# Tuning a minibinder against a Rhodococcus hoagii ATPase domain protein

The surface this binder covers is largely helical, with leucine, proline, alanine and tyrosine side chains lying among charged groups. It belongs to the ATPase/histidine kinase/DNA gyrase B/HSP90 domain protein of Rhodococcus hoagii. Every structure and binding outcome here is computed, and nothing has been measured.

Target sequence: MSRQLRQRPTDDALSLTGIRAIPTELAPARASLTSYMHGLGLPAVQAQDAVLAGYEAMANSVEHAYPPGGAGTFDLHATRGHDGVVTVTITDHGTWKDTGTQPHAKRGRGLQLMKACSDHAEVHRGHDGTRVRLQWSPRVAA

Starting binder, 77 residues: QSFSDDDMRILIGLKADSLLEKIGRFRKTPKGTEELKREFREIVALFRNGKPSEESAKRFYELSEKIIDVIIELLKQ

The two are predicted to dock like this:
Amino acid sequence: MSRQLRQRPTDDALSLTGIRAIPTELAPARASLTSYMHGLGLPAVQAQDAVLAGYEAMANSVEHAYPPGGAGTFDLHATRGHDGVVTVTITDHGTWKDTGTQPHAKRGRGLQLMKACSDHAEVHRGHDGTRVRLQWSPRVAA
Amino acid sequence: QSFSDDDMRILIGLKADSLLEKIGRFRKTPKGTEELKREFREIVALFRNGKPSEESAKRFYELSEKIIDVIIELLKQ
């Protein structure tokens, strides 16, 4: 029997799907992520970093994933696994500006900030969208 | 990409709040950081109290990139 089949349910997970990729949706989504992180009881700096990095990823979907006037969406998921690792995932279905039409070495300073604020950061880009996955390991008590 | 004035105010306000909160947690910052934060707050106030323009939006994003650079350097320490 696989341990994965017996993993504890994620009934304390945050799952917001189909959020319209427009600026007015960002504040409520950030507030939901903030409330979720506070509910986990994370150290204050780690909670702040998770909200900052998650916000930057959501803002990238709003600002860059879709053409103006489009009807794009993004999803926000956050969970804490059995191992205590917190994972925040932001998914959109747009096309990123990842070609030479932006400053090449400095494209997406937000991505560098996400990487600096997390223990692990992955960006997966495809023709069907972008997924950002950010992780924080549990802190060892002194 | 052209957002309405109200949409730009929302984007700029949320980004500014996030960056200023993070950089404000550091006790020691590089020389010039307080002036950078002051300039950043000033451009944000222009958006909140007035009409956004392409020039002021460009300046906001330039300053936000500098703020992000400072934060990244501080996190490496």
């Amino acid at each position: 029997m696989s341990r994965q089949l017996r993993q504890r349910p994620t009934d304390d997970a945050l799952s917001l799907t189909g959020i319209r990729a427009i600026p007015t949706e960002l504040a409520p989504a950030r507030a939901s992520l903030t409330s979720y992180m506070h509910g986990l009881g994370l150290p204050a700096v780690q909670a702040q970093d998770a909200v900052l990095a998650g916000y930057e990823a959501m803002a990238n979907s709003v600002e860059h994933a879709y053409p103006p006037g489009g009807a794009g969406t993004f999803d926000l998921h956050a969970t804490r696994g059995h191992d205590g690792v917190v994972t925040v995932t932001i998914t959109d279905h747009g096309t990123w500006k990842d070609t030479g039409t932006q400053p090449h070495a400095k494209r997406g300073r937000g991505l560098q900030l996400m990487k600096a604020c997390s223990d692990h950061a992955e960006v997966h880009r495809g023709h069907d969208g972008t997924r950002v996955r950010l992780q924080w390991s549990p802190r060892v008590a002194a | 990409q052209s957002f309405s004035d109200d949409d730009m105010r929302i984007l700029i306000g949320l980004k500014a709040d996030s960056l200023l909160e993070k950089i404000g947690r550091f006790r020691k910052t590089p020389k010039g950081t307080e002036e950078l934060k002051r300039e950043f707050r000033e451009i944000v106030a222009l958006f909140r109290n007035g009409k956004p323009s392409e020039e002021s939006a460009k300046r906001f994003y330039e300053l936000s990139e500098k703020i992000i650079d400072v934060i990244i350097e501080l996190l490496k320490q």

The binder's first helix runs from target P23 past Y55 toward L52 and Q48, while its third helix lies against target R109, L113 and A116. Each design adds one mutation to the running best, which is initially the starting binder.

## I10E

Applied to the running best, I10E is predicted to strongly disfavor binding. Binder I10, in the first helix, rests against target P23 and T24. Glutamate yields no reliable placement of the binder, so its contacts are unknown, though a charge plausibly suits this packing site poorly. Isoleucine stays.

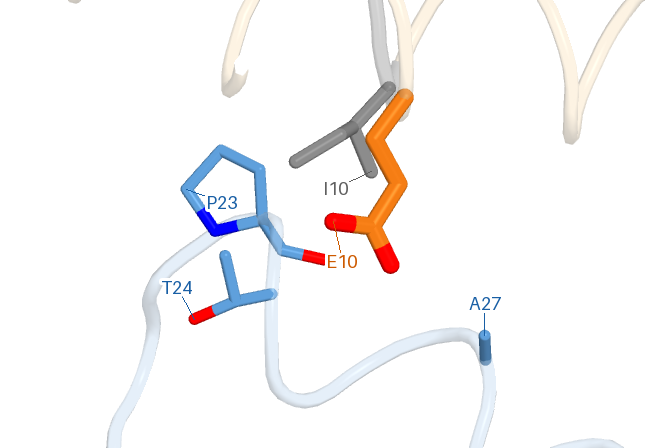
I10E is laid onto the earlier pose, with the old side chain gray, the new one orange, and target P23, T24 and A27 blue. Each close-up shows one of several predicted models, with close polar atoms joined by dashes; only those that persist from model to model count as bonds in the text.

## L11V

The predicted effect of L11V on binding is strongly unfavorable. In the first helix, binder L11 touches target P23 and E63. Valine keeps P23 and makes a backbone hydrogen bond to target Y55, but loses E63, and the binder shifts. Valine may be too short to span the site, and leucine is kept.

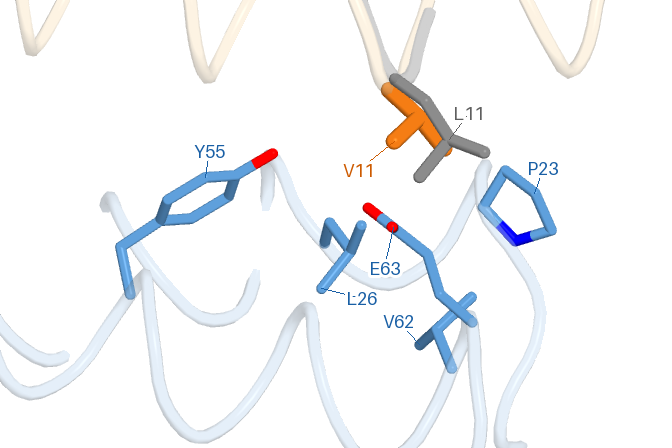
L11V is shown with target P23, L26, Y55, V62 and E63.

## K22T

The design containing K22T is predicted to bind about as tightly as the running best. Threonine keeps this first-helix position against target L52 but gives up lysine's salt bridge to target D49. Binder R25 pairs with D49 instead, perhaps offsetting the loss. The mutation is not adopted.

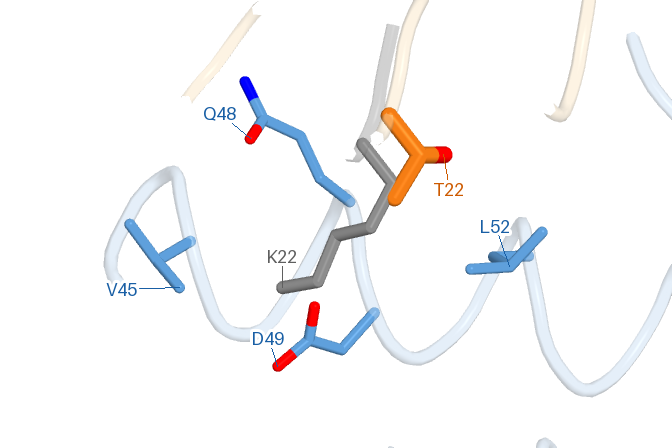
K22T is shown with target V45, Q48, D49 and L52.

## L11H

In the prediction, L11H strongly disfavors binding. Histidine trades leucine's packing against target P23 and E63 for packing on target Y55 and hydrogen bonds to Y55 and E63. Binder I10 also loses target P23 and T24. The new polar bonds apparently cannot repay the lost packing, and leucine stays.

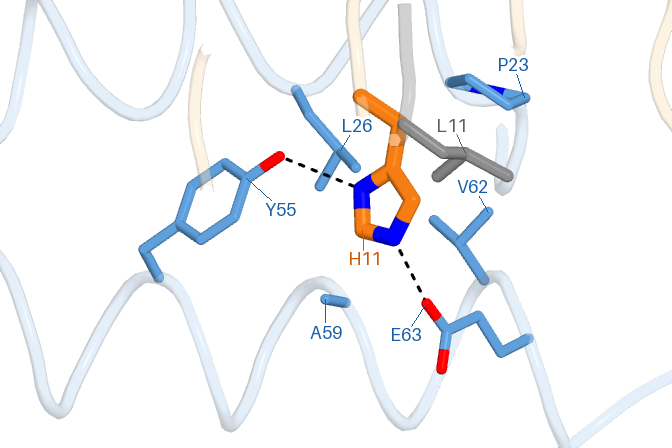
L11H appears beside target P23, Y55, V62 and E63.

## E65Y

The computed effect of E65Y on binding is strongly unfavorable. Binder E65, in the third helix, lies against target R109 and forms a salt bridge with it. Tyrosine preserves the packing but has no charge to offer, which may be why the binder shifts and its F3 loses target E63. Glutamate is retained.

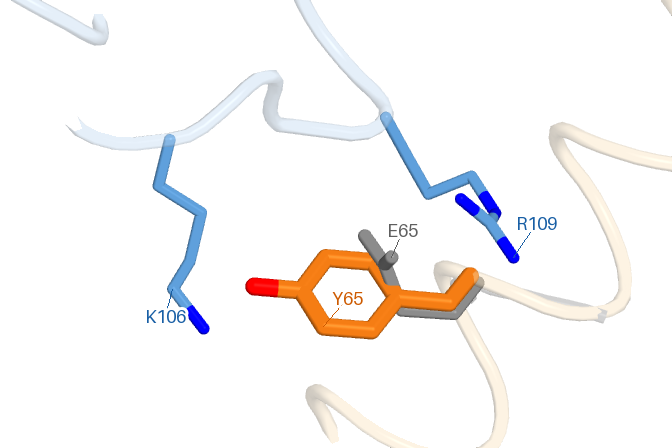
E65Y is shown with target K106 and R109.

## L14E

The design containing L14E is expected to bind far more loosely. Binder L14, in the first helix, sits on a hydrophobic patch of target L26, A27 and Y55. Glutamate loses L26 while gaining a salt bridge to target R30. Partly burying a charge probably costs more than that bridge returns, and leucine stays.

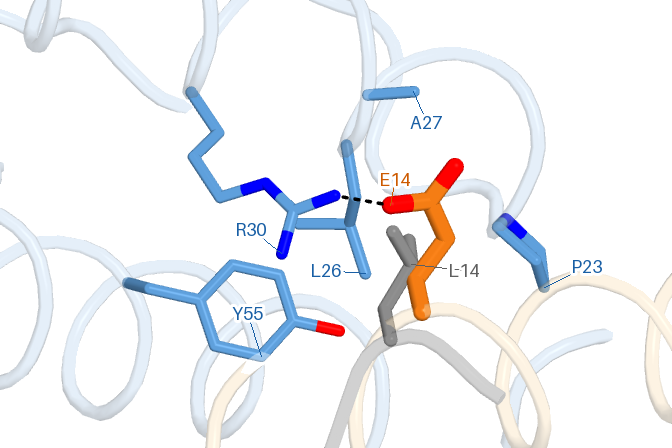
L14E appears among target L26, A27, R30 and Y55.

## S18D

Applied to the running best, S18D strongly disfavors predicted binding. Binder S18, in the first helix, only grazes target R30, L52 and Y55. Aspartate forms a salt bridge with R30 and packs against L52, while binder E21 gains contact with target Q48. These gains do not explain the result, though stripping water from the carboxylate may be costly. Serine is kept.

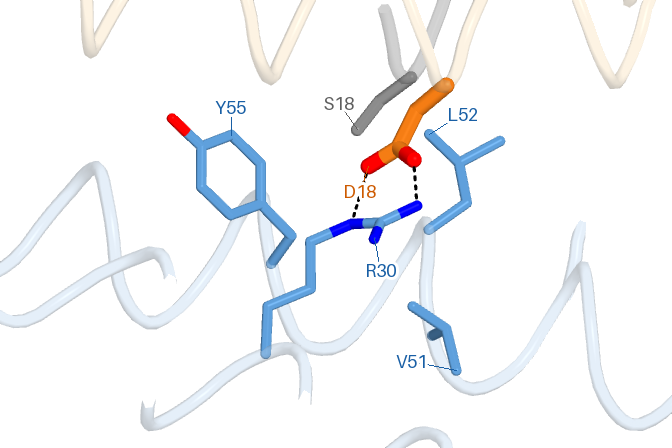
S18D is shown with target R30, V51, L52 and Y55.

## L14D

For L14D, the modelled effect on binding is strongly unfavorable. Of leucine's target partners, aspartate keeps Y55 and loses L26 and A27. A short, charged side chain seems a poor cover for this nonpolar patch, and the running best stands.

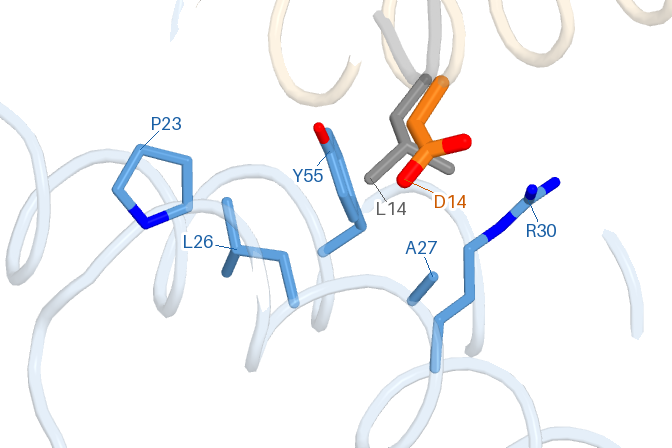
L14D is shown with target L26, A27, R30 and Y55.

## L14F

The design carrying L14F is predicted to bind far more loosely. Phenylalanine retains target A27 and Y55 but loses L26. Because it is also hydrophobic, the result suggests that leucine's branched shape matters as well as its nonpolar character. Leucine remains.

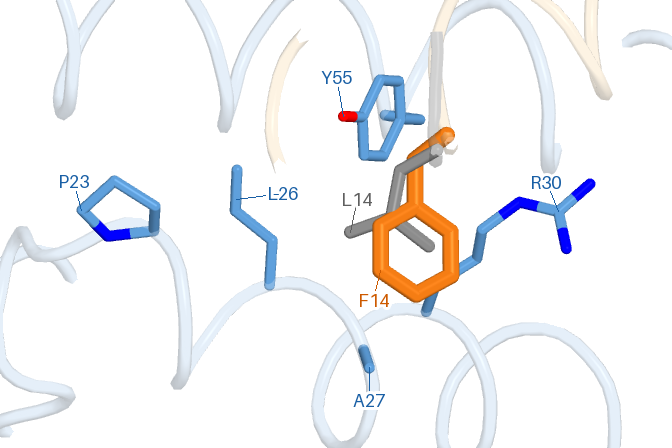
L14F appears beside target L26, A27, R30 and Y55.

## I10N

I10N is computed to disfavor binding. Where isoleucine packs against target P23 and T24, asparagine merely brushes them and A27. Binder L11 gains a backbone hydrogen bond to target Y55 but loses P23, and binder F3 loses target E63. A polar residue here appears to loosen the neighboring packing, and isoleucine is kept.

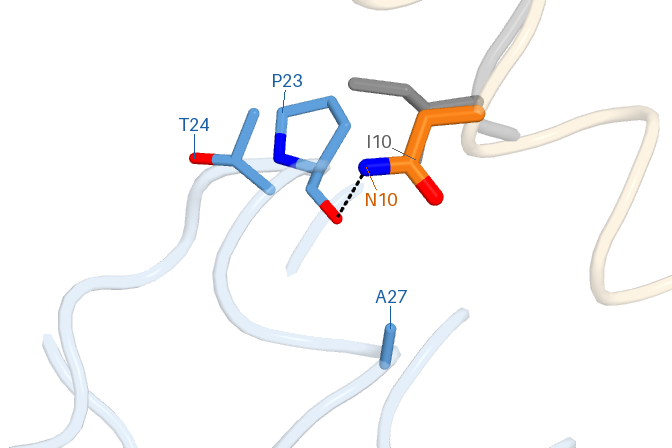
I10N is shown with target P23, T24 and A27.

## Q1M

The predicted effect of Q1M on binding is strongly unfavorable. Binder Q1, in the N-terminal loop, touches target P68, whereas the methionine design cannot be placed on the target with confidence. That contact hardly explains so large a change. Glutamine stays.

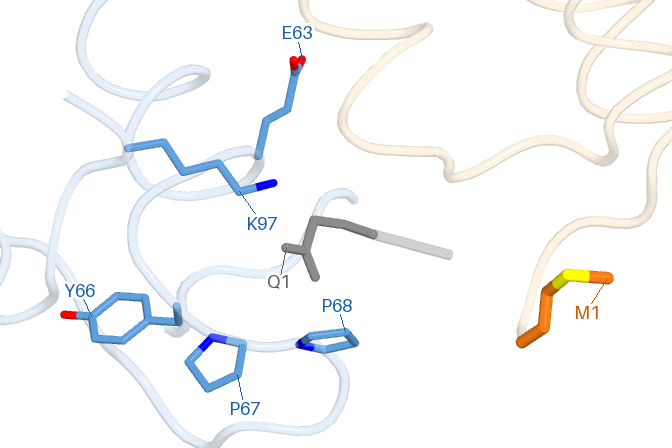
Q1M is laid onto the earlier pose near target E63, Y66, P67 and P68.

## L14Y

With L14Y, the binder is expected to hold the target far more loosely. Like phenylalanine, tyrosine keeps target A27 and Y55 and loses L26, reinforcing the inference that a flat ring fits this patch poorly. The running best is unchanged.

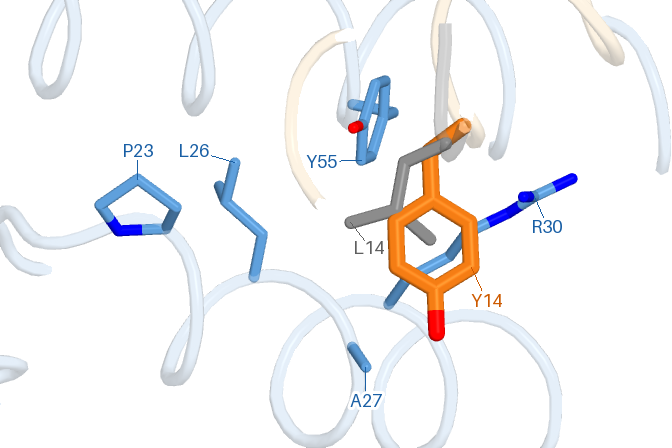
L14Y is shown with target L26, A27, R30 and Y55.

## K22V

Applied to the running best, K22V is predicted to favor binding. Valine keeps target L52 and gives up lysine's salt bridge to target D49. Binder R25 takes over that bridge and moves its packing from target Q48 to V45, while binder L75 gains target C117.

Threonine allows the same salt-bridge handover without a predicted gain, so the handover alone is an unlikely cause. Valine has a methyl where threonine has a hydroxyl, which may better suit the nonpolar L52. This design becomes the running best.

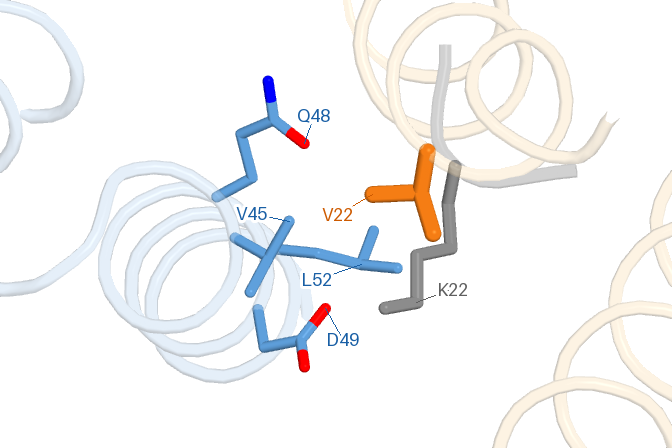
K22V appears among target V45, Q48, D49 and L52.

## F3N

The modelled effect of F3N on binding is unfavorable. From the N-terminal loop, binder F3 leans on target P23 and E63, while asparagine makes no lasting contact with the target. The large ring probably helps anchor this end of the binder, and it is retained.

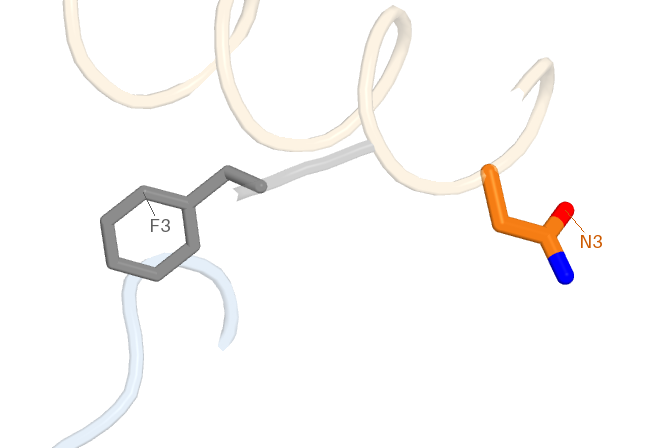
F3N is shown with the old binder laid onto the new pose and no target residue near enough to draw.

## E21A

The design containing E21A is predicted to bind with roughly unchanged tightness. Binder E21, in the first helix, only skims target Q48, and alanine makes a backbone hydrogen bond to that residue. The glutamate side chain seems to contribute little in this design. The mutation is not carried forward.

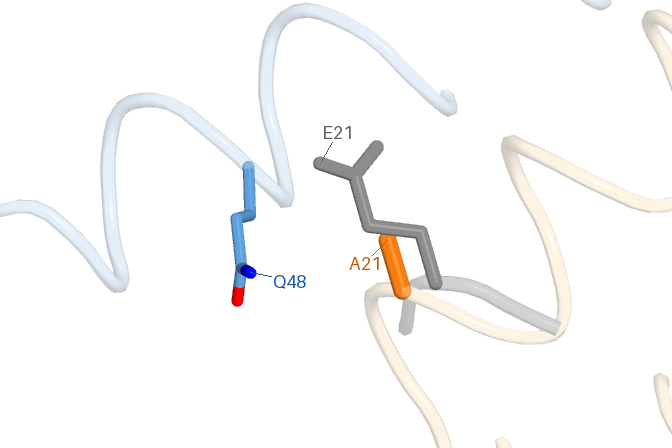
E21A is shown with target Q48.

## L75H

Added to the running best, L75H favors predicted binding. Binder L75, near the end of the third helix, contacts target A116 and C117. Histidine keeps both and also packs against and hydrogen-bonds to target D49. Its polar ring plausibly suits this boundary between nonpolar and acidic surface. Elsewhere, binder E21 gains a salt bridge to target R30, and binder I71 meets target L113. This design becomes the running best, with K22V retained.

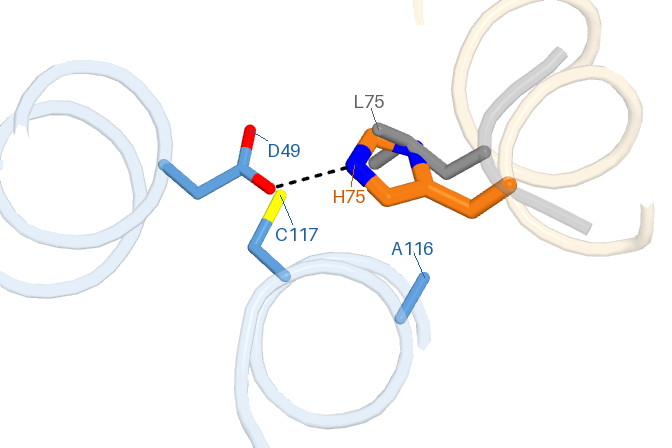
L75H appears beside target D49, A116 and C117.

## L14A

The computed effect of L14A on binding is strongly unfavorable. Alanine keeps target Y55 but loses L26 and A27. It adds neither charge nor bulk, so the missing leucine packing is the likely cause. Leucine stays.

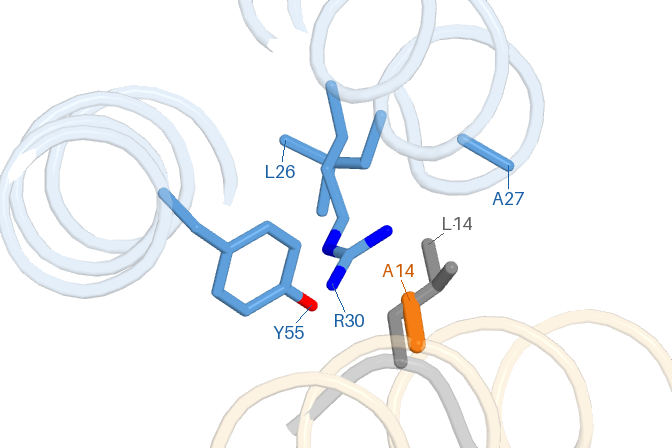
L14A is shown with target L26, A27, R30 and Y55.

## What this target wants from a binder

The best design overall carries K22V and L75H. It is predicted to bind better than the starting binder, and its interface is modelled with confidence.

Final sequence: QSFSDDDMRILIGLKADSLLEVIGRFRKTPKGTEELKREFREIVALFRNGKPSEESAKRFYELSEKIIDVIIELHKQ

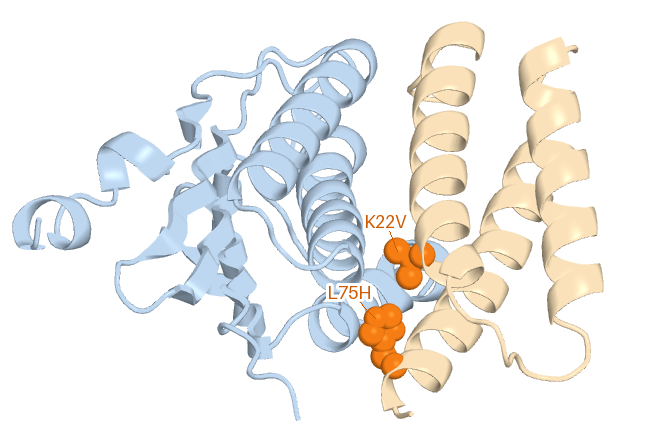
The final complex shows the target in pale blue, the binder in pale orange, and the K22V and L75H side chains as orange spheres.

The predictions favor closely fitted hydrophobic side chains over target P23, T24, L26, A27 and Y55, supplied by binder F3, I10, L11 and L14. The evidence is fullest for leucine at position 14, where acidic, aromatic and small replacements all lose target L26 and fare far worse. Farther along, they favor valine at binder position 22 against target L52, with binder R25 pairing with target D49.

On the third helix, the favored design places binder I68, I71 and I72 around target L113 and keeps the acidic binder residues E65 and D69 beside target R109, although only D69 forms a salt bridge in the final model. At binder position 75, histidine combines packing with a hydrogen bond to target D49.

The predictions argue against polar replacements at binder positions 3, 10, 11 and 14, and against valine at 11, aspartate at 18, tyrosine at 65 and, for unclear reasons, methionine at 1. A new salt bridge or hydrogen bond is no guarantee of better predicted binding, especially when existing packing is lost to make it.